Interviewer: This site, on a thioredoxin-like protein from Paenibacillus, mixes greasy side chains with charged ones. How does a nanobody cover the former while satisfying the latter?

The target is MSVVELTSIEEIDSFIEINPLSMLYVSQEDCNVCHAIYPKLKTMLKLYPKLALARVNASQVEEITGRFLIFSVPTILIFLDGREYLREGRFVQFEQLKKQLQLLSDEV

The starting nanobody is QVQLVESGGGLVRTGGSLRLSCAASGSGFTIYFTKWYRQAPGLQREWIATISRRGKAVYASSVEGRFTGSRENEETVYLYLNNLEPEDTAVYYCEVMLFGDRPSYWGQGTQVTVSS

The predicted pose of the binder on its target:
């Protein structure tokens, strides 16, 4: 699975529009929880090859806070056909997330 | 304009069953996904089920095997609550995502109370 680093709102908007099923992982360099969660998330996502994964550094793309109403990191956003389907914060419920991703993967 | 009406809540004894309904009124739209949540007093809202446009459903572990979601038609989704326990007492909400650029719609909620 390829992971893309997005560095502008324009890249983020394009990524969401181009990919039928996508995830944005919004993090910061000084976020220990972000560093702990990302490896688990990346491993889990190998099960869902139709899902496009991108990372966004919230300190680099400050506009993301207002554009997507993100008030803390990490934030996981799932988009389906250009629309936000769900979001998760630092307490990721991986088993429930896997169930929903499987359902969404079947729809694309 | 789309309006959502949740119904089917009520008071039941432990082991009882209920059928919740999530009906979208207004014509000319198609439901993409229906999601069910519940919120017990003092607790955070909990996702419990998603029913897709094709009628497939997935459930939270807390309700899997006891709750069944089904799509009745283009406007109505049911959630069957079986083998209810006092821990299932909550206000149940549906959220409907429509095809197109329409925002998601939420109902006002329907109360489910399970007595011991």
């Amino acid at each position: 699975m390829s992971v893309v680093e997005l560095t502008s709102i324009e890249e983020i908007d394009s990524f969401i529009e181009i990919n039928p099923l996508s995830m944005l992982y919004v993090s910061q360099e000084d976020c220990n929880v972000c560093h702990a969660i990302y490896p688990k998330l990346k491993t889990m996502l190998k099960l869902y090859p139709k899902l496009a994964l991108a990372r966004v550094n919230a300190s680099q793309v400050e506009e993301i806070t207002g554009r997507f109403l993100i008030f803390s990191v990490p934030t996981i956003l799932i988009f389906l056909d250009g629309r936000e389907y769900l979001r998760e914060g630092r307490f990721v419920q991986f088993e429930q997330l896997k169930k929903q991703l499987q359902l969404l993967s079947d729809e694309v | 304009q789309v309006q959502l009406v949740e119904s089917g809540g009520g008071l039941v004894r432990t082991g009882g069953s209920l059928r919740l309904s999530c009906a979208a009124s207004g014509s000319g739209f198609t439901i993409y996904f229906t999601k069910w949540y519940r919120q017990a007093p003092g607790l955070q809202r909990e996702w419990i089920a998603t029913i897709s446009r094709r009628g497939k459903a997935v459930y939270a572990s807390s309700v899997e095997g006891r709750f069944t979601g089904s799509r009745e038609n283009e406007e109505t989704v049911y959630l069957y609550l079986n083998n209810l326990e006092p821990e299932d007492t909550a206000v149940y909400y549906c959220e409907v995502m429509l095809f197109g650029d329409r925002p998601s719609y939420w109902g006002q909620g329907t109360q489910v109370t399970v007595s011991s």

Designer: It has to match a helical stretch and a neighbouring strand residue by residue. All structures and binding effects here are computed, not measured. Numbering is sequential along each chain, and edits always refer to the nanobody.

Interviewer: In CDR1, F33 rests against target L80, L103, L104 and E107. Predicted gain, loss or no change from F33L?

Designer: A gain, making this the current lead. Leucine meets target Y85 instead, as does the nanobody's T50. The smaller side chain may let the surfaces settle together.

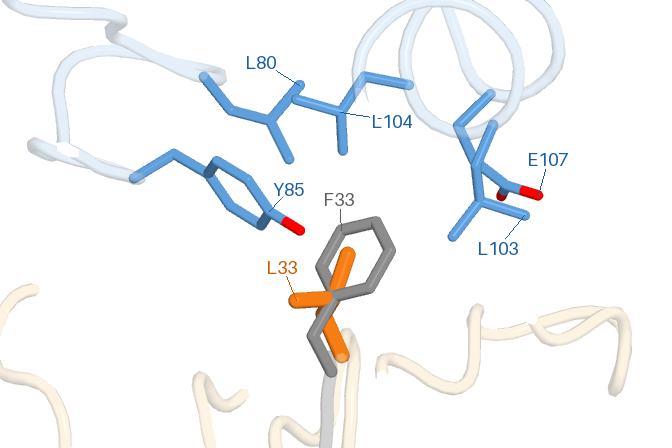
F33L near target L80, Y85, L103 and E107, with the old side chain gray, the new orange and target residues blue. Only one of the repeated predictions is pictured each time, with dashes for its possible hydrogen bonds; a bond that most other predictions lack is treated as absent in the text.

Interviewer: The backbone of Y59 in CDR2 hydrogen-bonds to target K99, and M97 in CDR3 touches target R83. Does Y59Q+M97D help, hurt or stay neutral?

Designer: It hurts predicted binding badly, leaving no reliable pose. Burying aspartate could be costly, but either edit may be responsible.

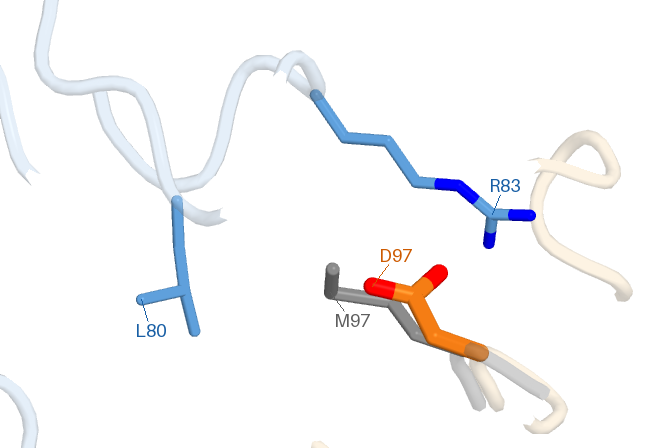
M97D beside target L80 and R83.

Interviewer: Y32 touches target L80 and hydrogen-bonds to D81; R53 forms a salt bridge and hydrogen bond with target E107. Does Y32F+R53I damage binding?

Designer: It does; predicted binding suffers greatly. F32 keeps L80 but loses D81, and I53 only grazes E107. Abandoning both acids is the likely cost.

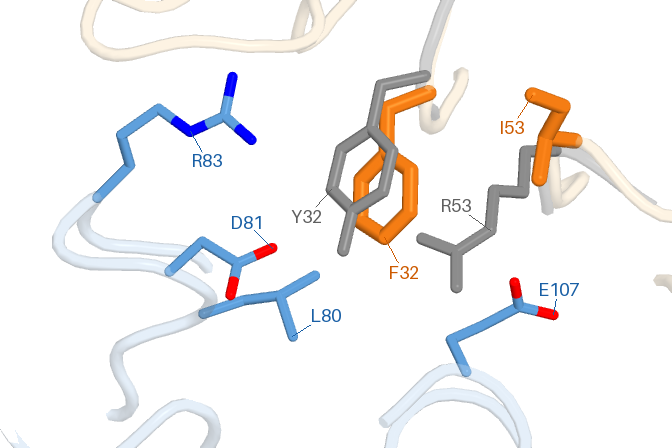
Y32F+R53I near target L80, D81 and E107.

Interviewer: Next, Y32S+K35R changes that tyrosine and K35, which lies against target Y85 and hydrogen-bonds to its backbone. Should binding rise or fall?

Designer: Fall steeply, most likely; no convincing complex emerges. Serine may be too short, or arginine too bulky.

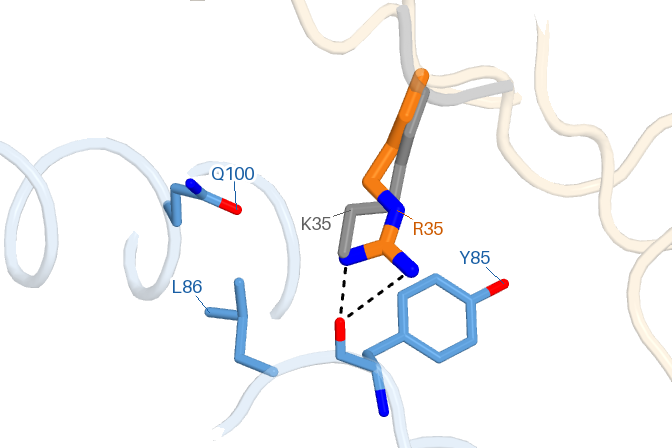
K35R beside target Y85, L86 and Q100.

Interviewer: S52 touches target L103 and hydrogen-bonds to E107; L98's backbone bonds to target R83. Does S52R+L98Q raise, lower or preserve binding?

Designer: It lowers predicted binding sharply, and the docking is uncertain. Arginine might crowd the helix, though its effect isn't isolated.

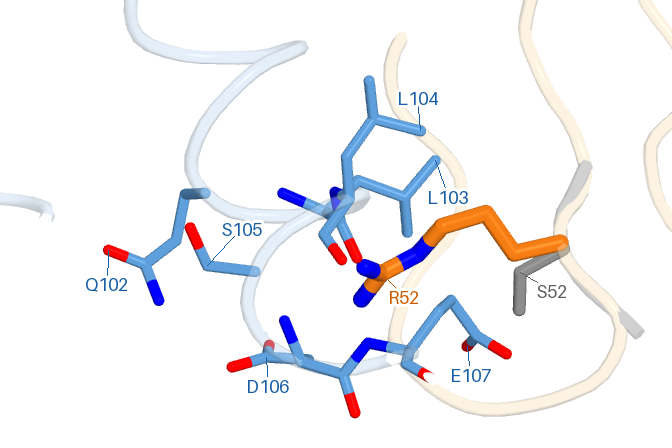
S52R, laid onto the earlier design's pose, near target L103, D106 and E107.

Interviewer: V58 nestles against target K99, Q100 and L103. Gain, loss or no change from V58I?

Designer: A predicted loss. Isoleucine has the same neighbours, so the contacts don't explain it.

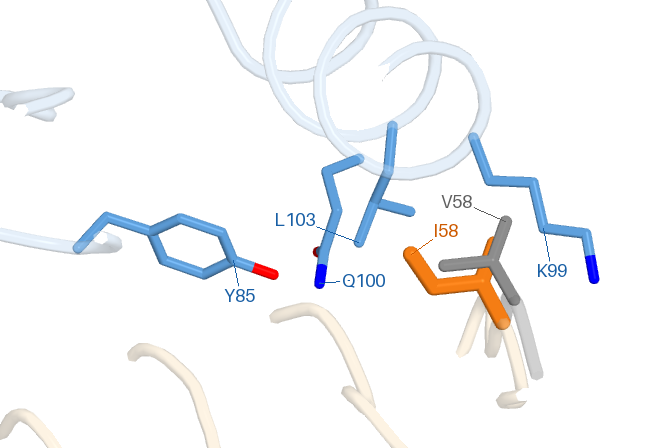
V58I among target K99, Q100 and L103.

Interviewer: Y32 still meets target L80 and D81, and M97 meets R83. How would you rate Y32R+M97W?

Designer: It helps predicted binding and becomes the current lead. R32 keeps L80, forms a salt bridge with D81 and hydrogen-bonds to E107's backbone. W97 spreads over target L80, R83, E84 and Y85. Charge pairing and broader packing probably outweigh the losses, which include R53's salt bridge.

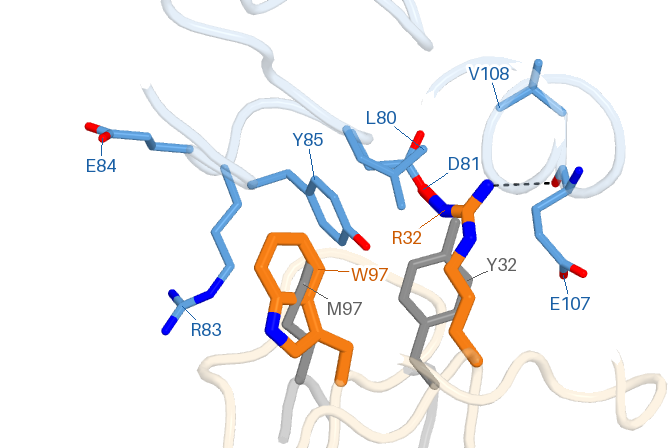
Y32R+M97W near target L80, D81, R83, E84, Y85 and E107.

Interviewer: K35 holds target Y85's backbone, while R53 now just brushes target E107. Is K35N+R53L damaging?

Designer: It is; predicted binding suffers. N35 hydrogen-bonds to target Y85 and Q100, but the backbone bond goes, and the nanobody's T50 loses Y85. L53 remains marginal. Disruption around Y85 seems the likelier cause.

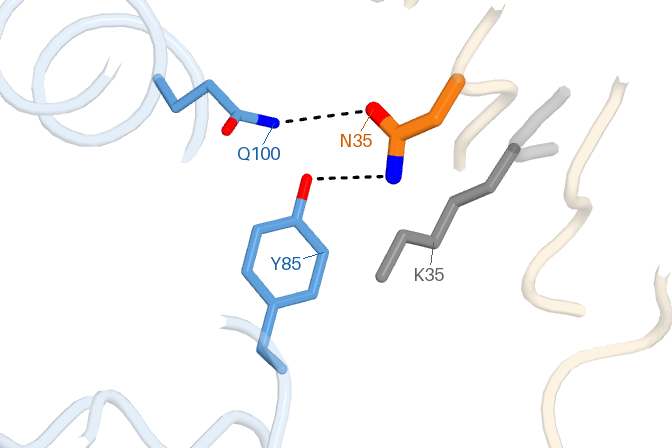
K35N beside target Y85 and Q100.

Interviewer: W97 covers target L80 and R83 through Y85. Would you expect W97Y to raise or lower binding?

Designer: Lower it greatly, with no dependable pose. Tyrosine may fit this patch poorly. Size alone can't explain it, since methionine serves in earlier leads.

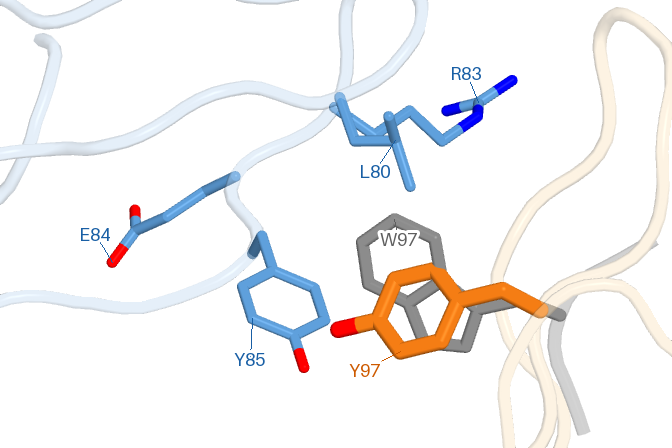
W97Y near target L80, R83, E84 and Y85.

Interviewer: S52 contacts target L103 and E107, and R54 hydrogen-bonds to target D106's backbone. Does S52I+R54K raise, lower or preserve binding?

Designer: It raises predicted binding, so both edits join the current lead. I52 gives up a hydrogen bond but lies against L103, D106 and E107. K54 keeps the backbone bond, and the nanobody's R32 now pairs with E107 as well as D81. Fuller packing and the added salt bridge plausibly contribute.

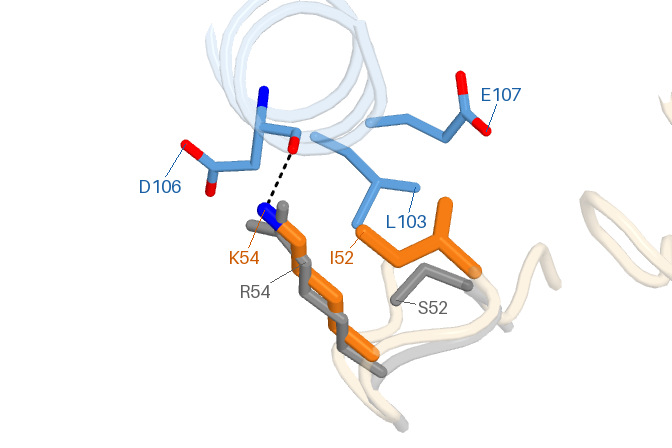
S52I+R54K beside target L103, D106 and E107.

Interviewer: Back to K35, on target Y85. Gain, loss or no change from K35S?

Designer: A large predicted loss. Serine scarcely reaches Y85, and the backbone bond disappears. This single edit suggests lysine's reach matters, although length can't be everything, given the poor result for the arginine-containing pair.

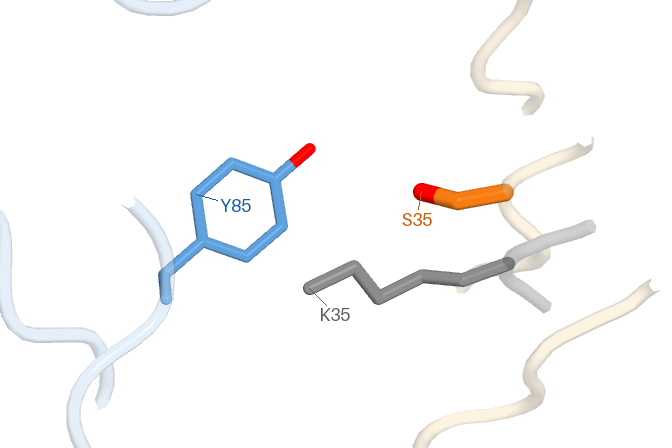
K35S beside target Y85.

Interviewer: R32 touches target L80 and bridges D81 and E107; I52 sits on target L103, D106 and E107. Is R32H+I52L helpful, harmful or neutral?

Designer: Very harmful, by prediction, with no trustworthy pose. Histidine is shorter and mostly uncharged, so it probably can't hold both acids; leucine may also contribute.

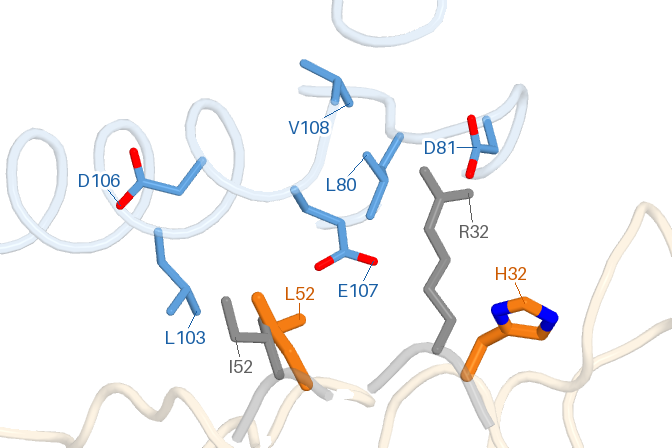
R32H+I52L near target L80, D81, L103, D106 and E107.

Interviewer: L33 only skims target L80 and Y85, and I52 has those same helix contacts. Does L33I+I52L damage binding?

Designer: It does, severely, in the prediction. I33 merely grazes L80, and L52 keeps only L103. The nanobody's R32 also loses L80, and K54 its backbone bond. Branching seems to matter, though at which position is unresolved.

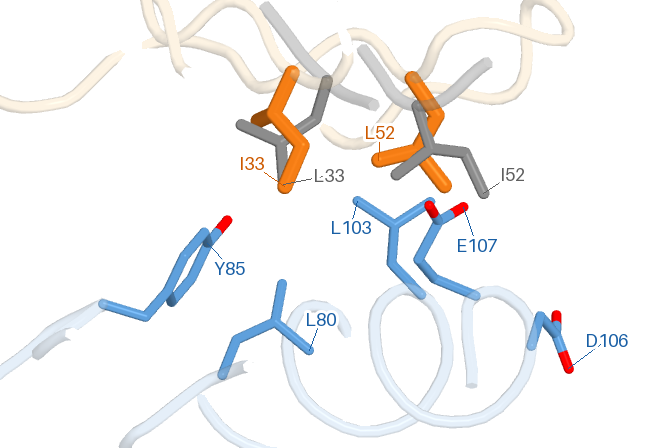
L33I+I52L near target L80, Y85, L103, D106 and E107.

Interviewer: A57, in CDR2, hardly meets target L103. Should A57F raise or lower binding?

Designer: Lower it, most likely. The ring adds no real packing. The nanobody's R53 takes over the E107 salt bridge from R32, and I52 loses target D106, suggesting an unhelpful shift of the loops.

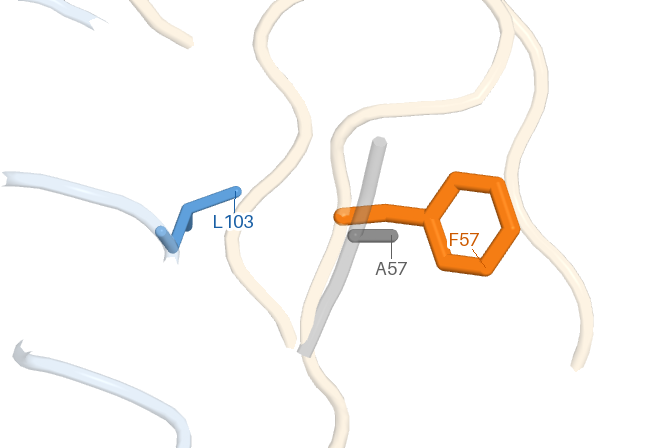
A57F beside target L103.

Interviewer: I52 lies along the target helix at L103, and K56 forms a salt bridge with target D106. What does I52S+K56R do?

Designer: It lowers predicted binding. S52 regains its hydrogen bond to target E107, and R56 keeps the bridge while touching target Q102 and L103. But S52 no longer reaches D106 and R32 loses its E107 salt bridge, which may outweigh those additions.

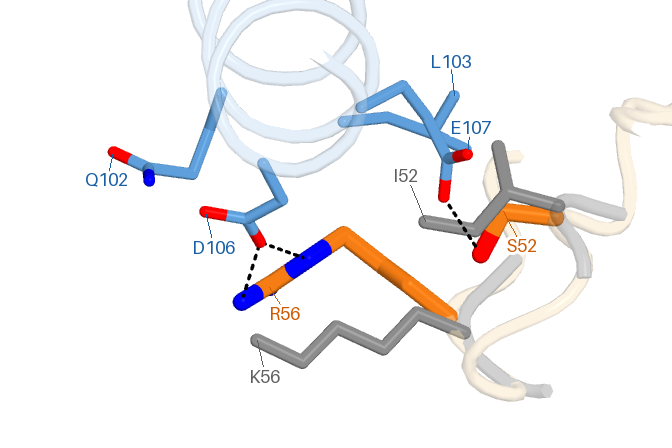
I52S+K56R near target Q102, L103, D106 and E107.

Interviewer: R32 pairs with target D81 and E107, while the nanobody's P103 sits at the fringe of target R83. Gain, loss or no change from R32Y+P103D?

Designer: A large predicted loss. Tyrosine touches L80 and E107 and hydrogen-bonds to D81, but forms no salt bridges. The aspartate stays peripheral, though removing proline could also loosen CDR3.

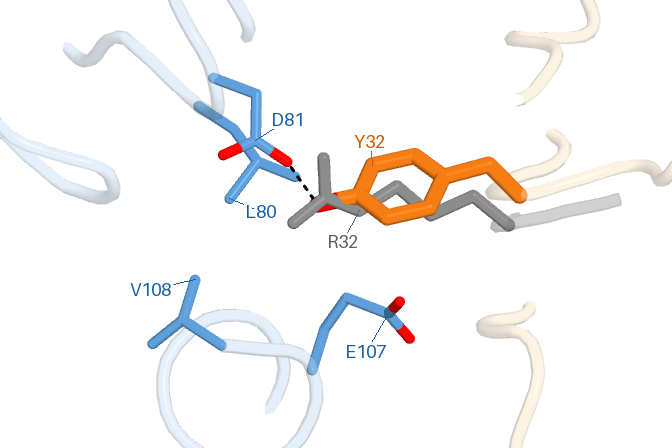
R32Y near target L80, D81 and E107.

Interviewer: With R32 spanning target L80, D81 and E107, how does R32K rate?

Designer: It hurts predicted binding. Lysine keeps the D81 bridge and touches E107, but loses that second bridge and L80. Arginine's broad guanidinium group apparently offers more than charge alone.

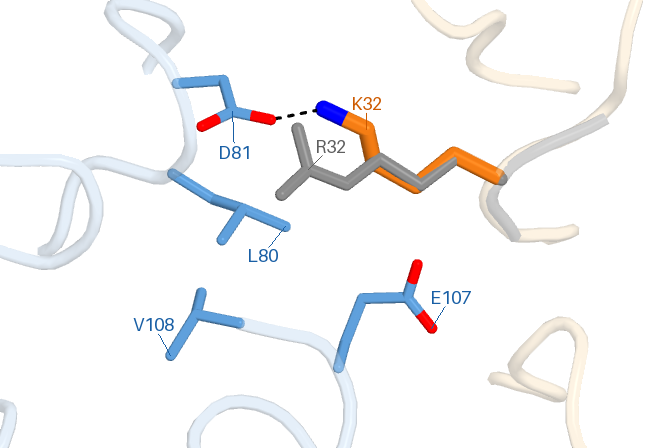
R32K near target L80, D81 and E107.

Interviewer: R32Y+S104G changes that bridging arginine and the nanobody's S104, which just grazes target R83. Is binding damaged?

Designer: It is; predicted binding drops sharply. Y32 contacts target L80, D81 and E107 without salt bridges, and G104 stays marginal. Both rounds restoring tyrosine fare badly, which points to the lost arginine, though each carries another edit.

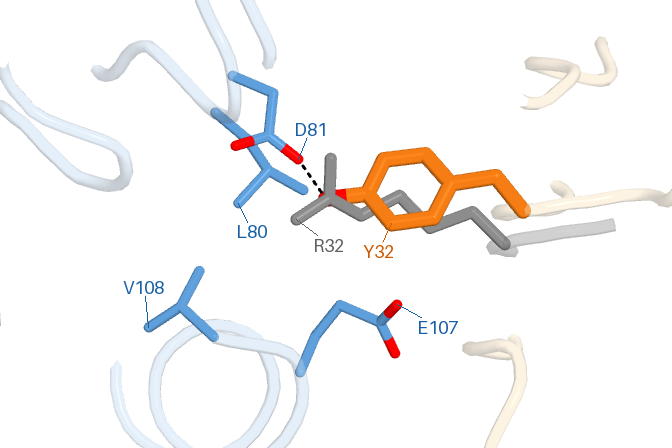
R32Y among target L80, D81, E107 and V108.

Interviewer: Which design comes out best overall?

Designer: The one carrying Y32R+F33L+S52I+R54K+M97W. It has a confidently modelled interface and is predicted to bind far better than the start.

Its sequence is QVQLVESGGGLVRTGGSLRLSCAASGSGFTIRLTKWYRQAPGLQREWIATIIRKGKAVYASSVEGRFTGSRENEETVYLYLNNLEPEDTAVYYCEVWLFGDRPSYWGQGTQVTVSS

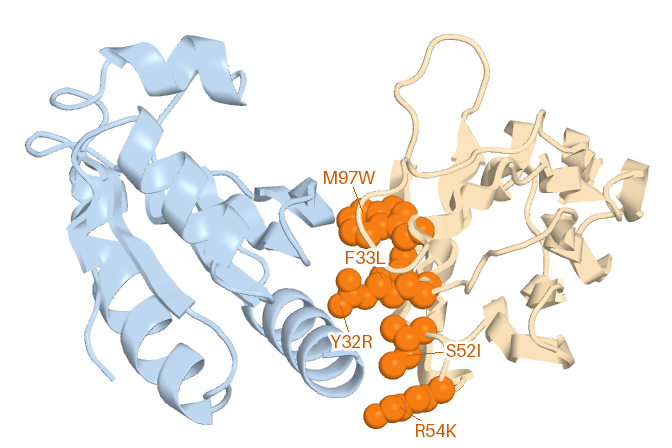
The final complex, with the target pale blue, the nanobody pale orange and changed side chains as orange spheres.

Interviewer: So what does this target want from a binder?

Designer: The predictions favor arginine at nanobody position 32 to span target D81 and E107, tryptophan at 97 to cover target L80 and R83 through Y85, and lysine at 35 to reach Y85's backbone. Leucine is preferred to phenylalanine at 33.

Against the target helix, they favor compact, branched side chains at L103, namely the nanobody's I52 and V58, with K54 and K56 engaging target D106. The nanobody's W47 on target Q96 and Q100, T50 on Y85 and E64 on K99 also carry the modelled interface, though no round varies them.

They argue against removing the charge at 32, shortening 35, putting tyrosine at 97, or adding bulk at 57 or 58. Even conservative swaps can cost predicted binding here, so shape appears to matter alongside chemical class.